How does an antibody hold a surface where oily and charged side chains sit side by side? The target here, a BRO family protein from the Terrabacteria group, offers nonpolar helical surface alongside polar groups that need new partners once they are shielded from water. Any effect on binding described below, like every structure, comes from computation rather than a laboratory test.

The target: MDNEIKLFEGNQIRSIWDSEKEEWYFSVVDVVGVLTDSKNPRRYWSDLKRKIKDEEGAIQLYENIVQLKLKAPDGKMRETDVADMQGIFRIIQSVPSPKENHLRCG

The starting antibody Fv: VH: QVQLQQSGAEVKKPGESLKISCKGSGYSSTNAIIGWVRQMPGKGLEWMGIIFVKLSMKRYSPSFQGQVTISADKSISTAYMQWSSLKASDTAMYYCARVMRDKSSSPGRGNNPVYDIWGQGTMVTVSS VL: DIQMTQSPSTLSASVGDRVTITCRASQSIGSNLAWYQQKPGKAPKLLIYQASTLQSGVPSRFSGSESGTEFTLTISSLQPDDFATYYCQQEYNLPVTFGQGTKLEIK

A model of the two together, with the target as the first chain:
Amino acid sequence: MDNEIKLFEGNQIRSIWDSEKEEWYFSVVDVVGVLTDSKNPRRYWSDLKRKIKDEEGAIQLYENIVQLKLKAPDGKMRETDVADMQGIFRIIQSVPSPKENHLRCG
Amino acid sequence: QVQLQQSGAEVKKPGESLKISCKGSGYSSTNAIIGWVRQMPGKGLEWMGIIFVKLSMKRYSPSFQGQVTISADKSISTAYMQWSSLKASDTAMYYCARVMRDKSSSPGRGNNPVYDIWGQGTMVTVSS
Amino acid sequence: DIQMTQSPSTLSASVGDRVTITCRASQSIGSNLAWYQQKPGKAPKLLIYQASTLQSGVPSRFSGSESGTEFTLTISSLQPDDFATYYCQQEYNLPVTFGQGTKLEIK
């Protein structure tokens, strides 16, 4: 099953339709790459995922994350974390703002 | 300080279109996640949907899917709700609210939406 | 979708009373529950999240607890400022769902 590139405000996000669940899944690394100033979004996600895994709430997030083989930028098929929109929103909330000093919430 | 300023009250007729706004000010506006909540007169809170402003990635409540359009303009830190054809049953108060960020003491923790900052509300009245 | 059922719908109490409001989830949600206070003509205000964590600036007379799928908001000594409508909200899954609300009135 081939992934599809979707545009979100001009940003390319690899996406795949799960016909059984009737849900779109999105490449987590692609979303994280847009959110952060990091030049290595794969490493950023790997580090963030490890921190989330250690938190009490992480079980809920892992229910939304699936590994699927997607075409990488180099053309090879690689295991890639994908998440449905619910999982994407959970991940976005966990990503610190790049230029944020002490946020008002904390 | 973070604030959400909503557009002013609206009085409309059935069949008219409407776009209301929710402008964020303060900090980190492009990374904001904004939810929309309806409150019909004398009734409780109803979740309508959510949008990540930076990417305009969004999810609607099943009850409101196809009824409204949620959108954003990240360049002015503003989320919108639109109706193409208002009904009298759309008469309600409409709130926007910001999803609370993870606290710095627990960075990277995944949470579902909890709303820590609310706009003042936009009253929409639809009558003949 | 997760249904949240509040009880009672209306509660009459006097200043100084201990007040409890209950919210039941239709399925297990862990500690993923928030409480909001809303006064007439005003936006809701977050009081408690993660079942028992007080939001900054909320008076310590407010507390939250949980047992299974039942969640309780407690006001230990009711003050005049506490007469309002209270809503629970599950934090577990989309779509976000609220309880029906509990109106706390002066007796």
């Amino acid at each position: 099953m081939d992934n599809e590139i979707k545009l979100f405000e001009g940003n390319q996000i690899r996406s795949i339709w799960d016909s059984e669940k009737e849900e779109w899944y999105f490449s987590v690394v692609d979303v994280v790459g847009v959110l952060t100033d990091s030049k290595n979004p794969r490493r950023y996600w790997s580090d963030l995922k490890r921190k989330i895994k250690d938190e009490e709430g992480a079980i809920q997030l892992y229910e939304n994350i699936v590994q699927l083989k997607l075409k990488a930028p180099d053309g090879k098929m690689r295991e890639t974390d994908v998440a449905d929109m619910q999982g994407i929103f959970r991940i976005i909330q966990s990503v610190p703002s790049p230029k944020e000093n002490h946020l008002r919430c904390g | 300080q973070v604030q959400l300023q909503q557009s002013g009250a609206e009085v409309k007729k059935p069949g008219e279109s409407l776009k209301i706004s929710c402008k964020g000010s303060g900090y980190s506006s492009t990374n904001a996640i904004i939810g929309w909540v309806r409150q019909m007169p004398g009734k409780g809170l109803e979740w309508m949907g959510i949008i990540f402003v930076k990417l305009s990635m969004k999810r609607y409540s099943p009850s409101f899917q196809g009824q409204v359009t949620i959108s954003a303009d990240k360049s002015i830190s503003t989320a919108y709700m639109q109706w193409s054809s208002l009904k009298a049953s759309d008469t309600a108060m409409y709130y926007c609210a910001r999803v609370m960020r993870d606290k710095s003491s627990s960075p990277g923790r995944g949470n579902n939406p909890v709303y820590d900052i609310w706009g003042q509300g936009t009253m929409v009245t639809v009558s003949s | 979708d997760i249904q949240m059922t509040q009880s009672p719908s209306t509660l009459s109490a006097s200043v100084g009373d201990r007040v409890t409001i209950t919210c039941r989830a239709s399925q297990s949600i862990g500690s993923n529950l928030a409480w909001y206070q809303q006064k007439p003509g005003k936006a809701p205000k977050l009081l408690i999240y993660q079942a028992s964590t007080l939001q900054s600036g909320v008076p310590s007379r407010f507390s939250g607890s949980e047992s299974g799928t039942e969640f309780t908001l407690t006001i230990s000594s009711l003050q005049p400022d506490d007469f309002a409508t209270y809503y629970c909200q599950q934090e577990y899954n989309l779509p976000v769902t609220f309880g029906q609300g509990t109106k706390l009135e002066i007796k």

H: and L: mark the antibody's heavy and light chains, and unprefixed residues are the target's. Numbering is sequential along each chain.

## Round 1: L:Asn32

Does L:asparagine 32 to tyrosine make a weaker or stronger partner for the target? Stronger, the prediction says. In CDR-L1, the asparagine only grazes Gln60, whereas tyrosine lies against Glu56 and hydrogen-bonds to the Gly57 backbone. Its longer reach probably helps in this setting, and it is carried forward.

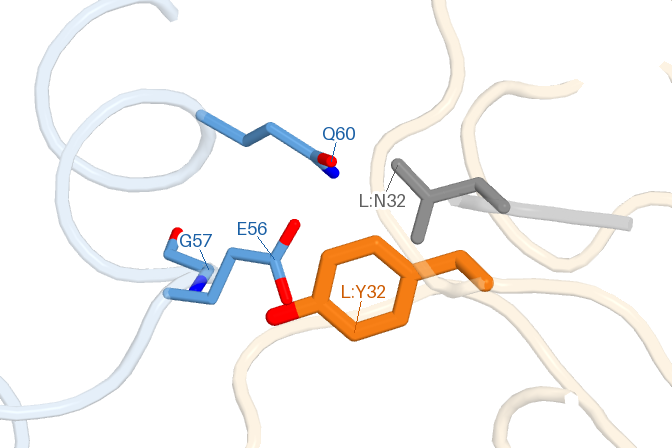
L:asparagine 32 to tyrosine beside Glu56, Gly57 and Gln60, with the old side chain gray, the new one orange and the target's residues blue. Each close-up shows one of several predicted models, with close polar atoms joined by dashes; the text follows the consensus of the predictions, so the two can differ.

## Round 2: H:Ala32 and L:Tyr92

Should H:alanine 32 to aspartate and L:tyrosine 92 to arginine go into affinity maturation? No; together they are predicted to undermine binding. Neither residue at H:32, in CDR-H1, makes steady contact. In CDR-L3, arginine stays against Gln60 and gains a salt bridge to Glu63, but loses the backbone hydrogen bond to Arg90. Either replacement could be responsible.

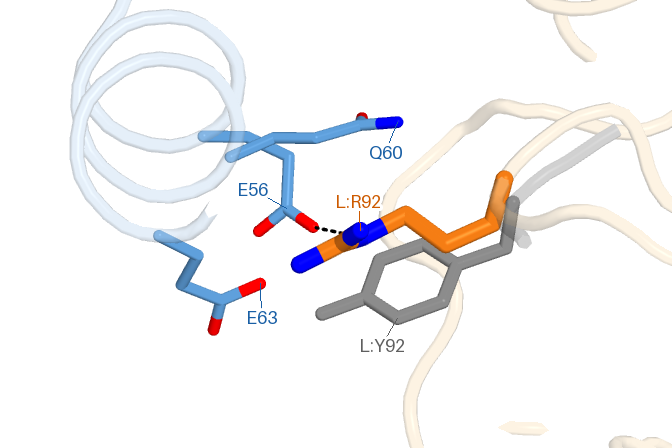
L:tyrosine 92 to arginine, with Glu56, Gln60 and Glu63.

## Round 3: H:Lys54 and H:Asn112

Do H:lysine 54 to glycine and H:asparagine 112 to leucine weaken or strengthen the grip? They weaken the modelled grip sharply. Leucine in CDR-H3 rests on Gln86 and Arg90, which asparagine only brushed. Glycine, though, gives up lysine's packing and hydrogen bond at Val34, and its CDR-H2 neighbors lose contacts with Phe8 and Glu9. A loosened loop is one plausible explanation.

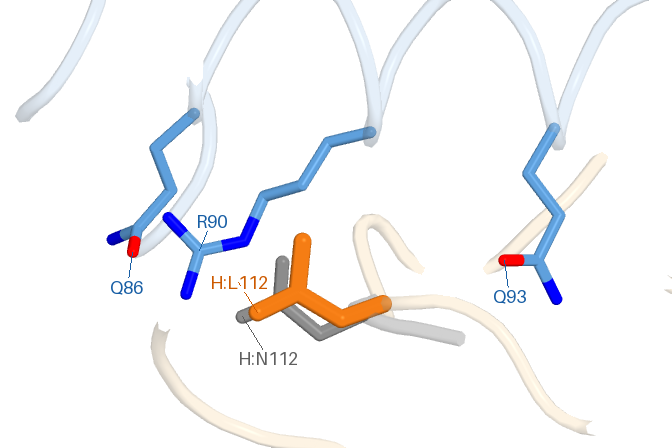
H:asparagine 112 to leucine, with Gln86, Arg90 and Gln93.

## Round 4: H:Asn31 and H:Arg101

Keep or cut H:asparagine 31 to leucine with H:arginine 101 to glycine? Cut; predicted binding is far worse. Beforehand, the CDR-H1 asparagine touches Leu35, and the CDR-H3 arginine hydrogen-bonds to the backbone of Ile92 and Val95. Glycine has no side chain to do that, but the variant's placement is too uncertain to read new contacts from.

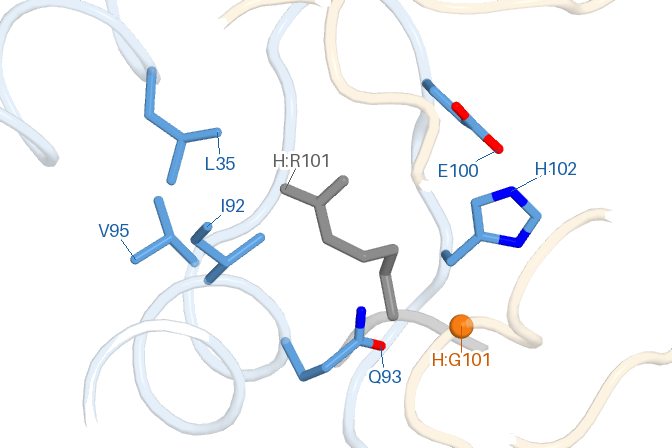
H:arginine 101 to glycine, with Ile92, Gln93 and Val95 among the target residues drawn.

## Round 5: H:Asn112 and L:Tyr32

Would one expect H:asparagine 112 to histidine plus L:tyrosine 32 to glutamate to bind less well than the best design so far? Yes, weaker binding is expected. Histidine improves on asparagine's light touch, meeting Phe89 and Arg90 and hydrogen-bonding to Gln93. Glutamate loses tyrosine's hold on Glu56 and Gly57 and just skims Gln60. A negative charge near Glu56 may be unwelcome, though the pair cannot be separated.

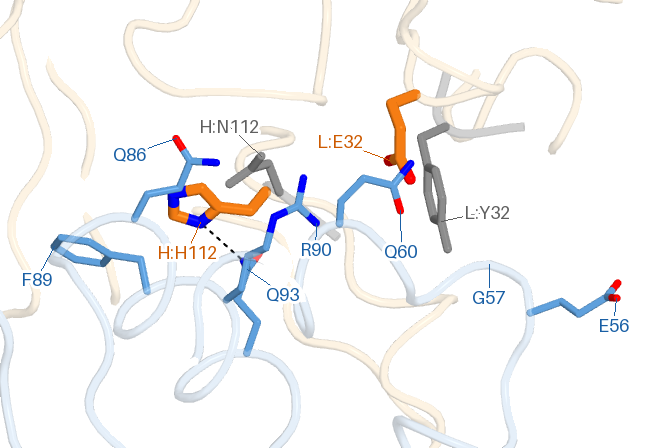
H:asparagine 112 to histidine and L:tyrosine 32 to glutamate, with target residues including Glu56, Gln60, Arg90 and Gln93.

## Round 6: H:Arg101 and H:Asn111

Do H:arginine 101 to asparagine and H:asparagine 111 to aspartate make a weaker or stronger partner? Much weaker, by prediction. These CDR-H3 positions had bonded to Ile92, Val95 and Gln93, and the variant finds no reliable docking position. Both pairs that remove H:Arg101 end this way, hinting that its long hydrogen-bond donor matters.

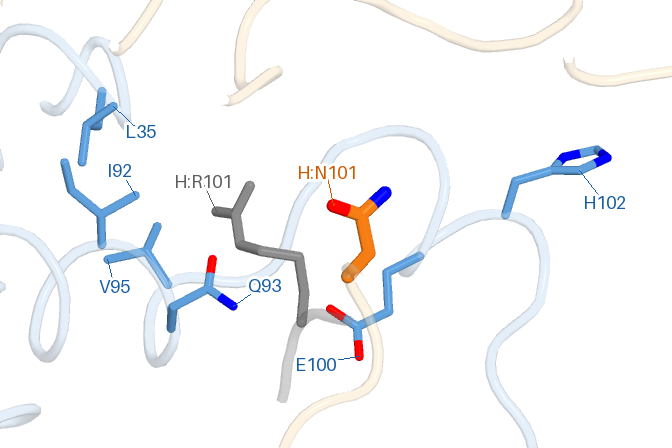
H:arginine 101 to asparagine, with nearby target residues including Ile92, Gln93 and Val95.

## Round 7: H:Ile33 and H:Ser104

Do H:isoleucine 33 to leucine and H:serine 104 to glutamate belong in affinity maturation? Yes; they boost computed binding, and both are carried forward. Leucine in CDR-H1 keeps isoleucine's contacts with Phe89 and Ile92 and also reaches Gln93. In CDR-H3, serine had rested on Pro96, while glutamate sits near the like charge of Glu100. Leucine's fit is the easier explanation, but neither is tested alone.

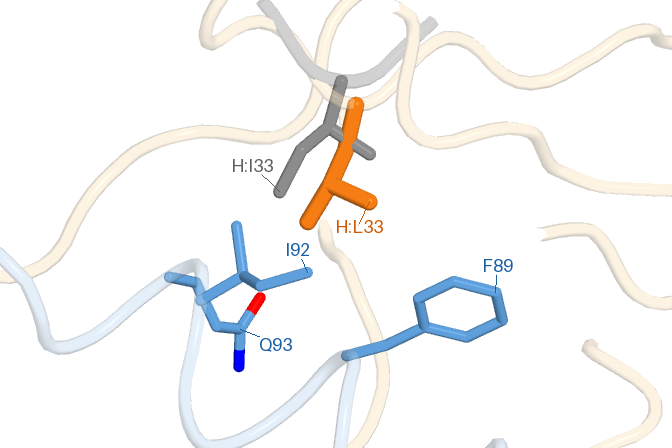
H:isoleucine 33 to leucine, with Phe89, Ile92 and Gln93.

## Round 8: L:Ser31

Does L:serine 31 to glutamine loosen or tighten the grip? Neither; the predicted grip is essentially unchanged. Neither side chain steadily engages the target from this CDR-L1 position, so serine stays.

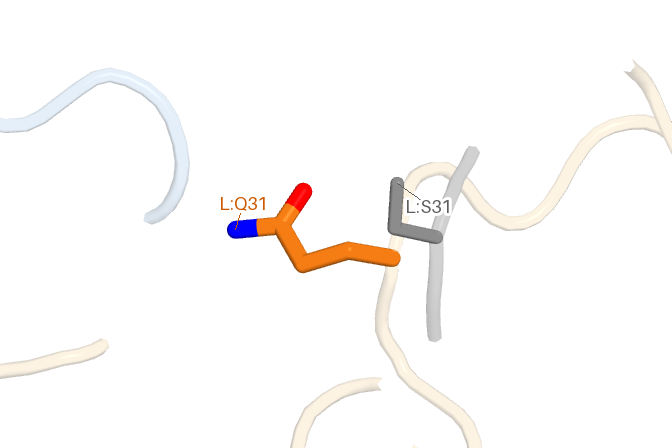
L:serine 31 to glutamine, with no target residue close enough to draw.

## Round 9: H:Gly108 and L:Tyr92

What is the call on H:glycine 108 to phenylalanine with L:tyrosine 92 to arginine? Keep both; predicted binding improves. Where glycine in CDR-H3 only grazed Ile52 and Gly57, phenylalanine settles into a largely hydrophobic pocket lined by Trp45, Leu48, Ile52, Leu61 and Ile91. Its backbone hydrogen-bonds to Arg90 and Ser94, and nearby H:Asp102 gains a salt bridge to Arg90.

L:Arg92 again trades tyrosine's Arg90 bond for a salt bridge to Glu63. Since it also appeared in a losing pair, burial of the ring is the likelier driver, though that remains an inference.

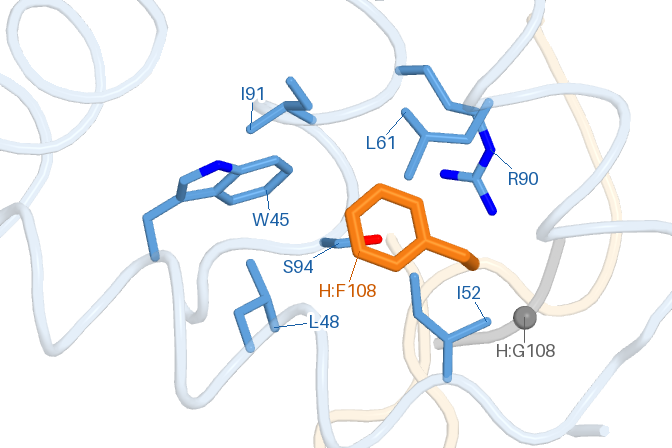
H:glycine 108 to phenylalanine, with Trp45, Leu48, Ile52, Leu61, Arg90, Ile91 and Ser94.

## Round 10: L:Leu94

Would L:leucine 94 to proline be expected to bind less well? Yes, the prediction is weaker. This CDR-L3 leucine touches Gln86 and Phe89 and hydrogen-bonds to Gln86 through its backbone. Proline, which lacks a backbone NH, retains only the Gln86 packing. The antibody shifts, and H:Arg59 loses its salt bridge to Glu23.

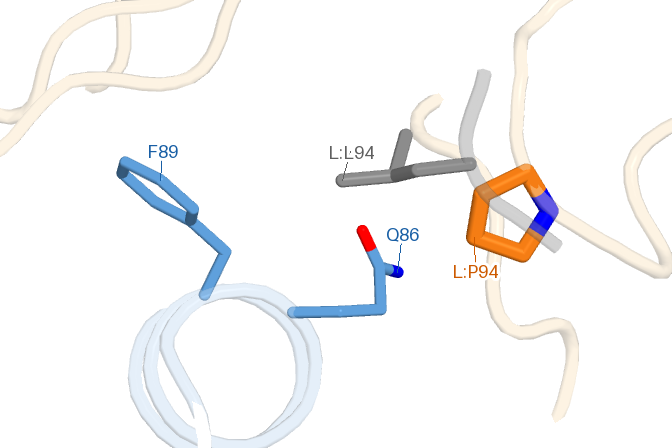
L:leucine 94 to proline, with Gln86 and Phe89.

## Round 11: H:Asp116 and L:Arg92

Is the variant with H:aspartate 116 to phenylalanine and L:arginine 92 to asparagine a weaker or stronger partner? Far weaker, the calculation suggests. Asparagine bonds to Arg90 but abandons arginine's contacts with Gln60 and Glu63. The antibody moves, and H:Arg101 loses its bond to Ile92. Position H:116 has no steady target contact either way, yet could matter by shaping the base of CDR-H3.

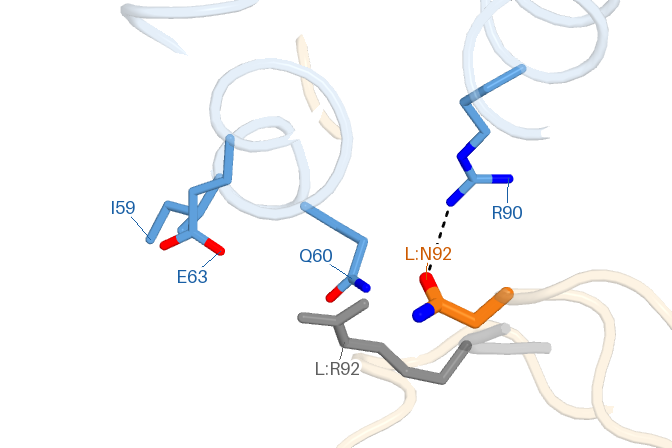
L:arginine 92 to asparagine, with Ile59, Gln60, Glu63 and Arg90.

## Round 12: H:Met57

Should H:methionine 57 to tryptophan go into affinity maturation? No; it lowers predicted binding. Methionine in CDR-H2 nestles among Phe8, Phe26, Val31, Met85 and Ile88. Tryptophan keeps these and adds Ile13, but H:Leu55 loses Phe8 and H:Ser56 loses its bond to Glu9. The rigid ring seems to fit at its neighbors' expense.

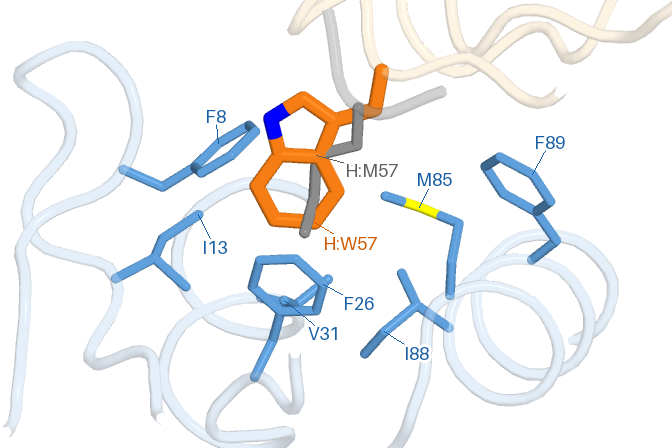
H:methionine 57 to tryptophan, with Phe8, Ile13, Phe26, Val31, Met85, Ile88 and Phe89.

## Round 13: L:Tyr32

Does returning L:tyrosine 32 to asparagine weaken or strengthen the grip? Neither; the computed grip is about the same. Asparagine gives up the contacts with Glu56 and Gly57 but hydrogen-bonds to Gln60. Tyrosine's earlier advantage apparently depends on context, perhaps fading once H:Phe108 anchors this region. Tyrosine stays.

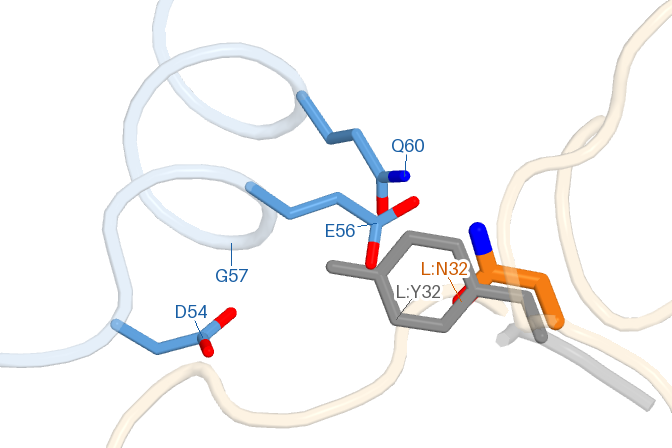
L:tyrosine 32 to asparagine, with Asp54, Glu56, Gly57 and Gln60.

## Round 14: H:Leu33

Keep or cut H:leucine 33 to phenylalanine? Cut; modelled binding worsens. The ring meets the same Phe89, Ile92 and Gln93, but the antibody repositions, costing H:Lys54 its bond to Val34 and H:Leu55 its contact with Phe8. Extra bulk against this helix probably pushes the partners out of register.

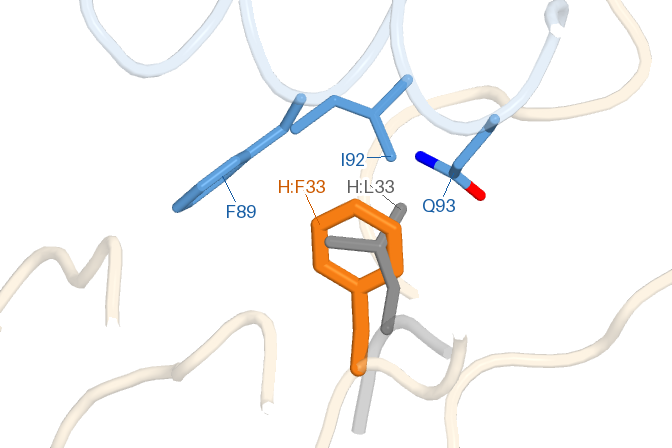
H:leucine 33 to phenylalanine, with Phe89, Ile92 and Gln93.

## Round 15: H:Ser56

Would one anticipate weaker binding from H:serine 56 to lysine? No, comparable binding is predicted. In CDR-H2, a hydrogen bond to Glu9 becomes a salt bridge. The cost of stripping water from the charges may cancel their attraction, and serine remains.

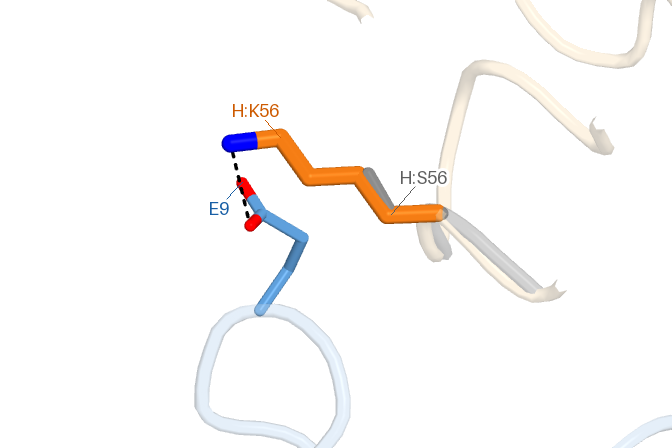
H:serine 56 to lysine, with Glu9.

## Round 16: H:Arg101

Does H:arginine 101 to tyrosine give a weaker or stronger partner? Weaker, according to the prediction. Tyrosine leans on Gln93 but makes neither of arginine's bonds to the Ile92 and Val95 backbone, and H:Asp102 loses its salt bridge to Arg90. This lone replacement supports the earlier hint that arginine suits the backbone carbonyls at the helix's end.

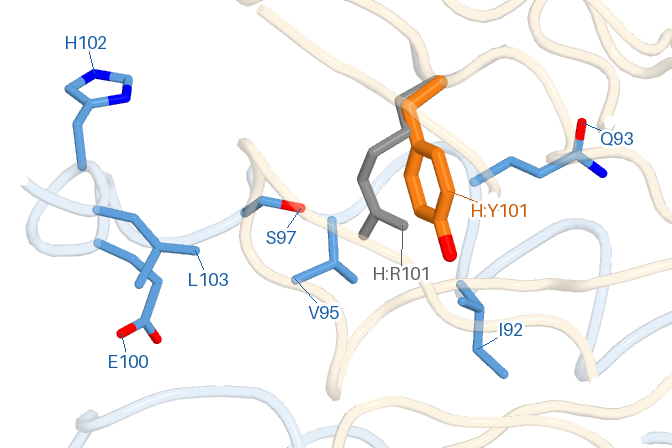
H:arginine 101 to tyrosine, with target residues including Ile92, Gln93 and Val95.

## What the target wants

The best design overall comes from round 9 and is predicted to bind far better than the start, with a confidently modelled interface. It carries H:Leu33, H:Glu104, H:Phe108, L:Tyr32 and L:Arg92.

Its sequence: VH: QVQLQQSGAEVKKPGESLKISCKGSGYSSTNALIGWVRQMPGKGLEWMGIIFVKLSMKRYSPSFQGQVTISADKSISTAYMQWSSLKASDTAMYYCARVMRDKESSPFRGNNPVYDIWGQGTMVTVSS VL: DIQMTQSPSTLSASVGDRVTITCRASQSIGSYLAWYQQKPGKAPKLLIYQASTLQSGVPSRFSGSESGTEFTLTISSLQPDDFATYYCQQERNLPVTFGQGTKLEIK

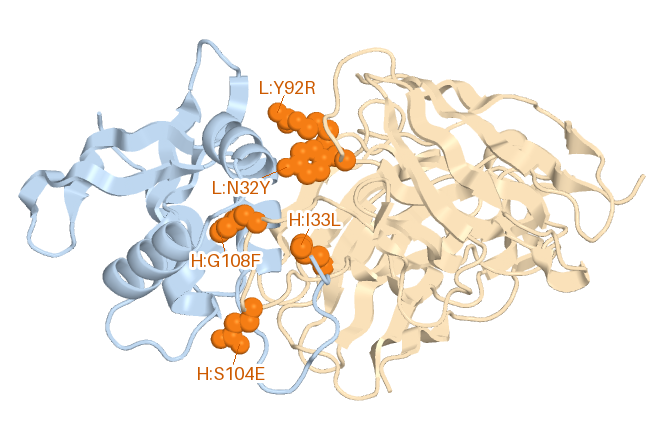
The whole final complex, with the target pale blue, the binder pale orange and side chains that differ from the start as orange spheres.

The predictions favor nonpolar side chains matched to their space: an aromatic ring at H:108 in the Trp45 pocket, flexible methionine at H:57, and leucine at H:33 and L:94 against Phe89. Around these, they favor arginine at H:101 for the target's backbone, supported by H:Asp102 pairing with Arg90. H:Lys54 at Val34 and L:Arg92 at Glu63 look worth retaining, though that evidence comes from paired replacements. L:31 and H:56 tolerate the polar alternatives tried, and L:32 accepts tyrosine or asparagine in the best design.

The predictions argue against bulky rings at H:33 and H:57, proline at L:94, and giving up H:Arg101. On this surface, a new contact seems to be worth little if it dislodges those around it.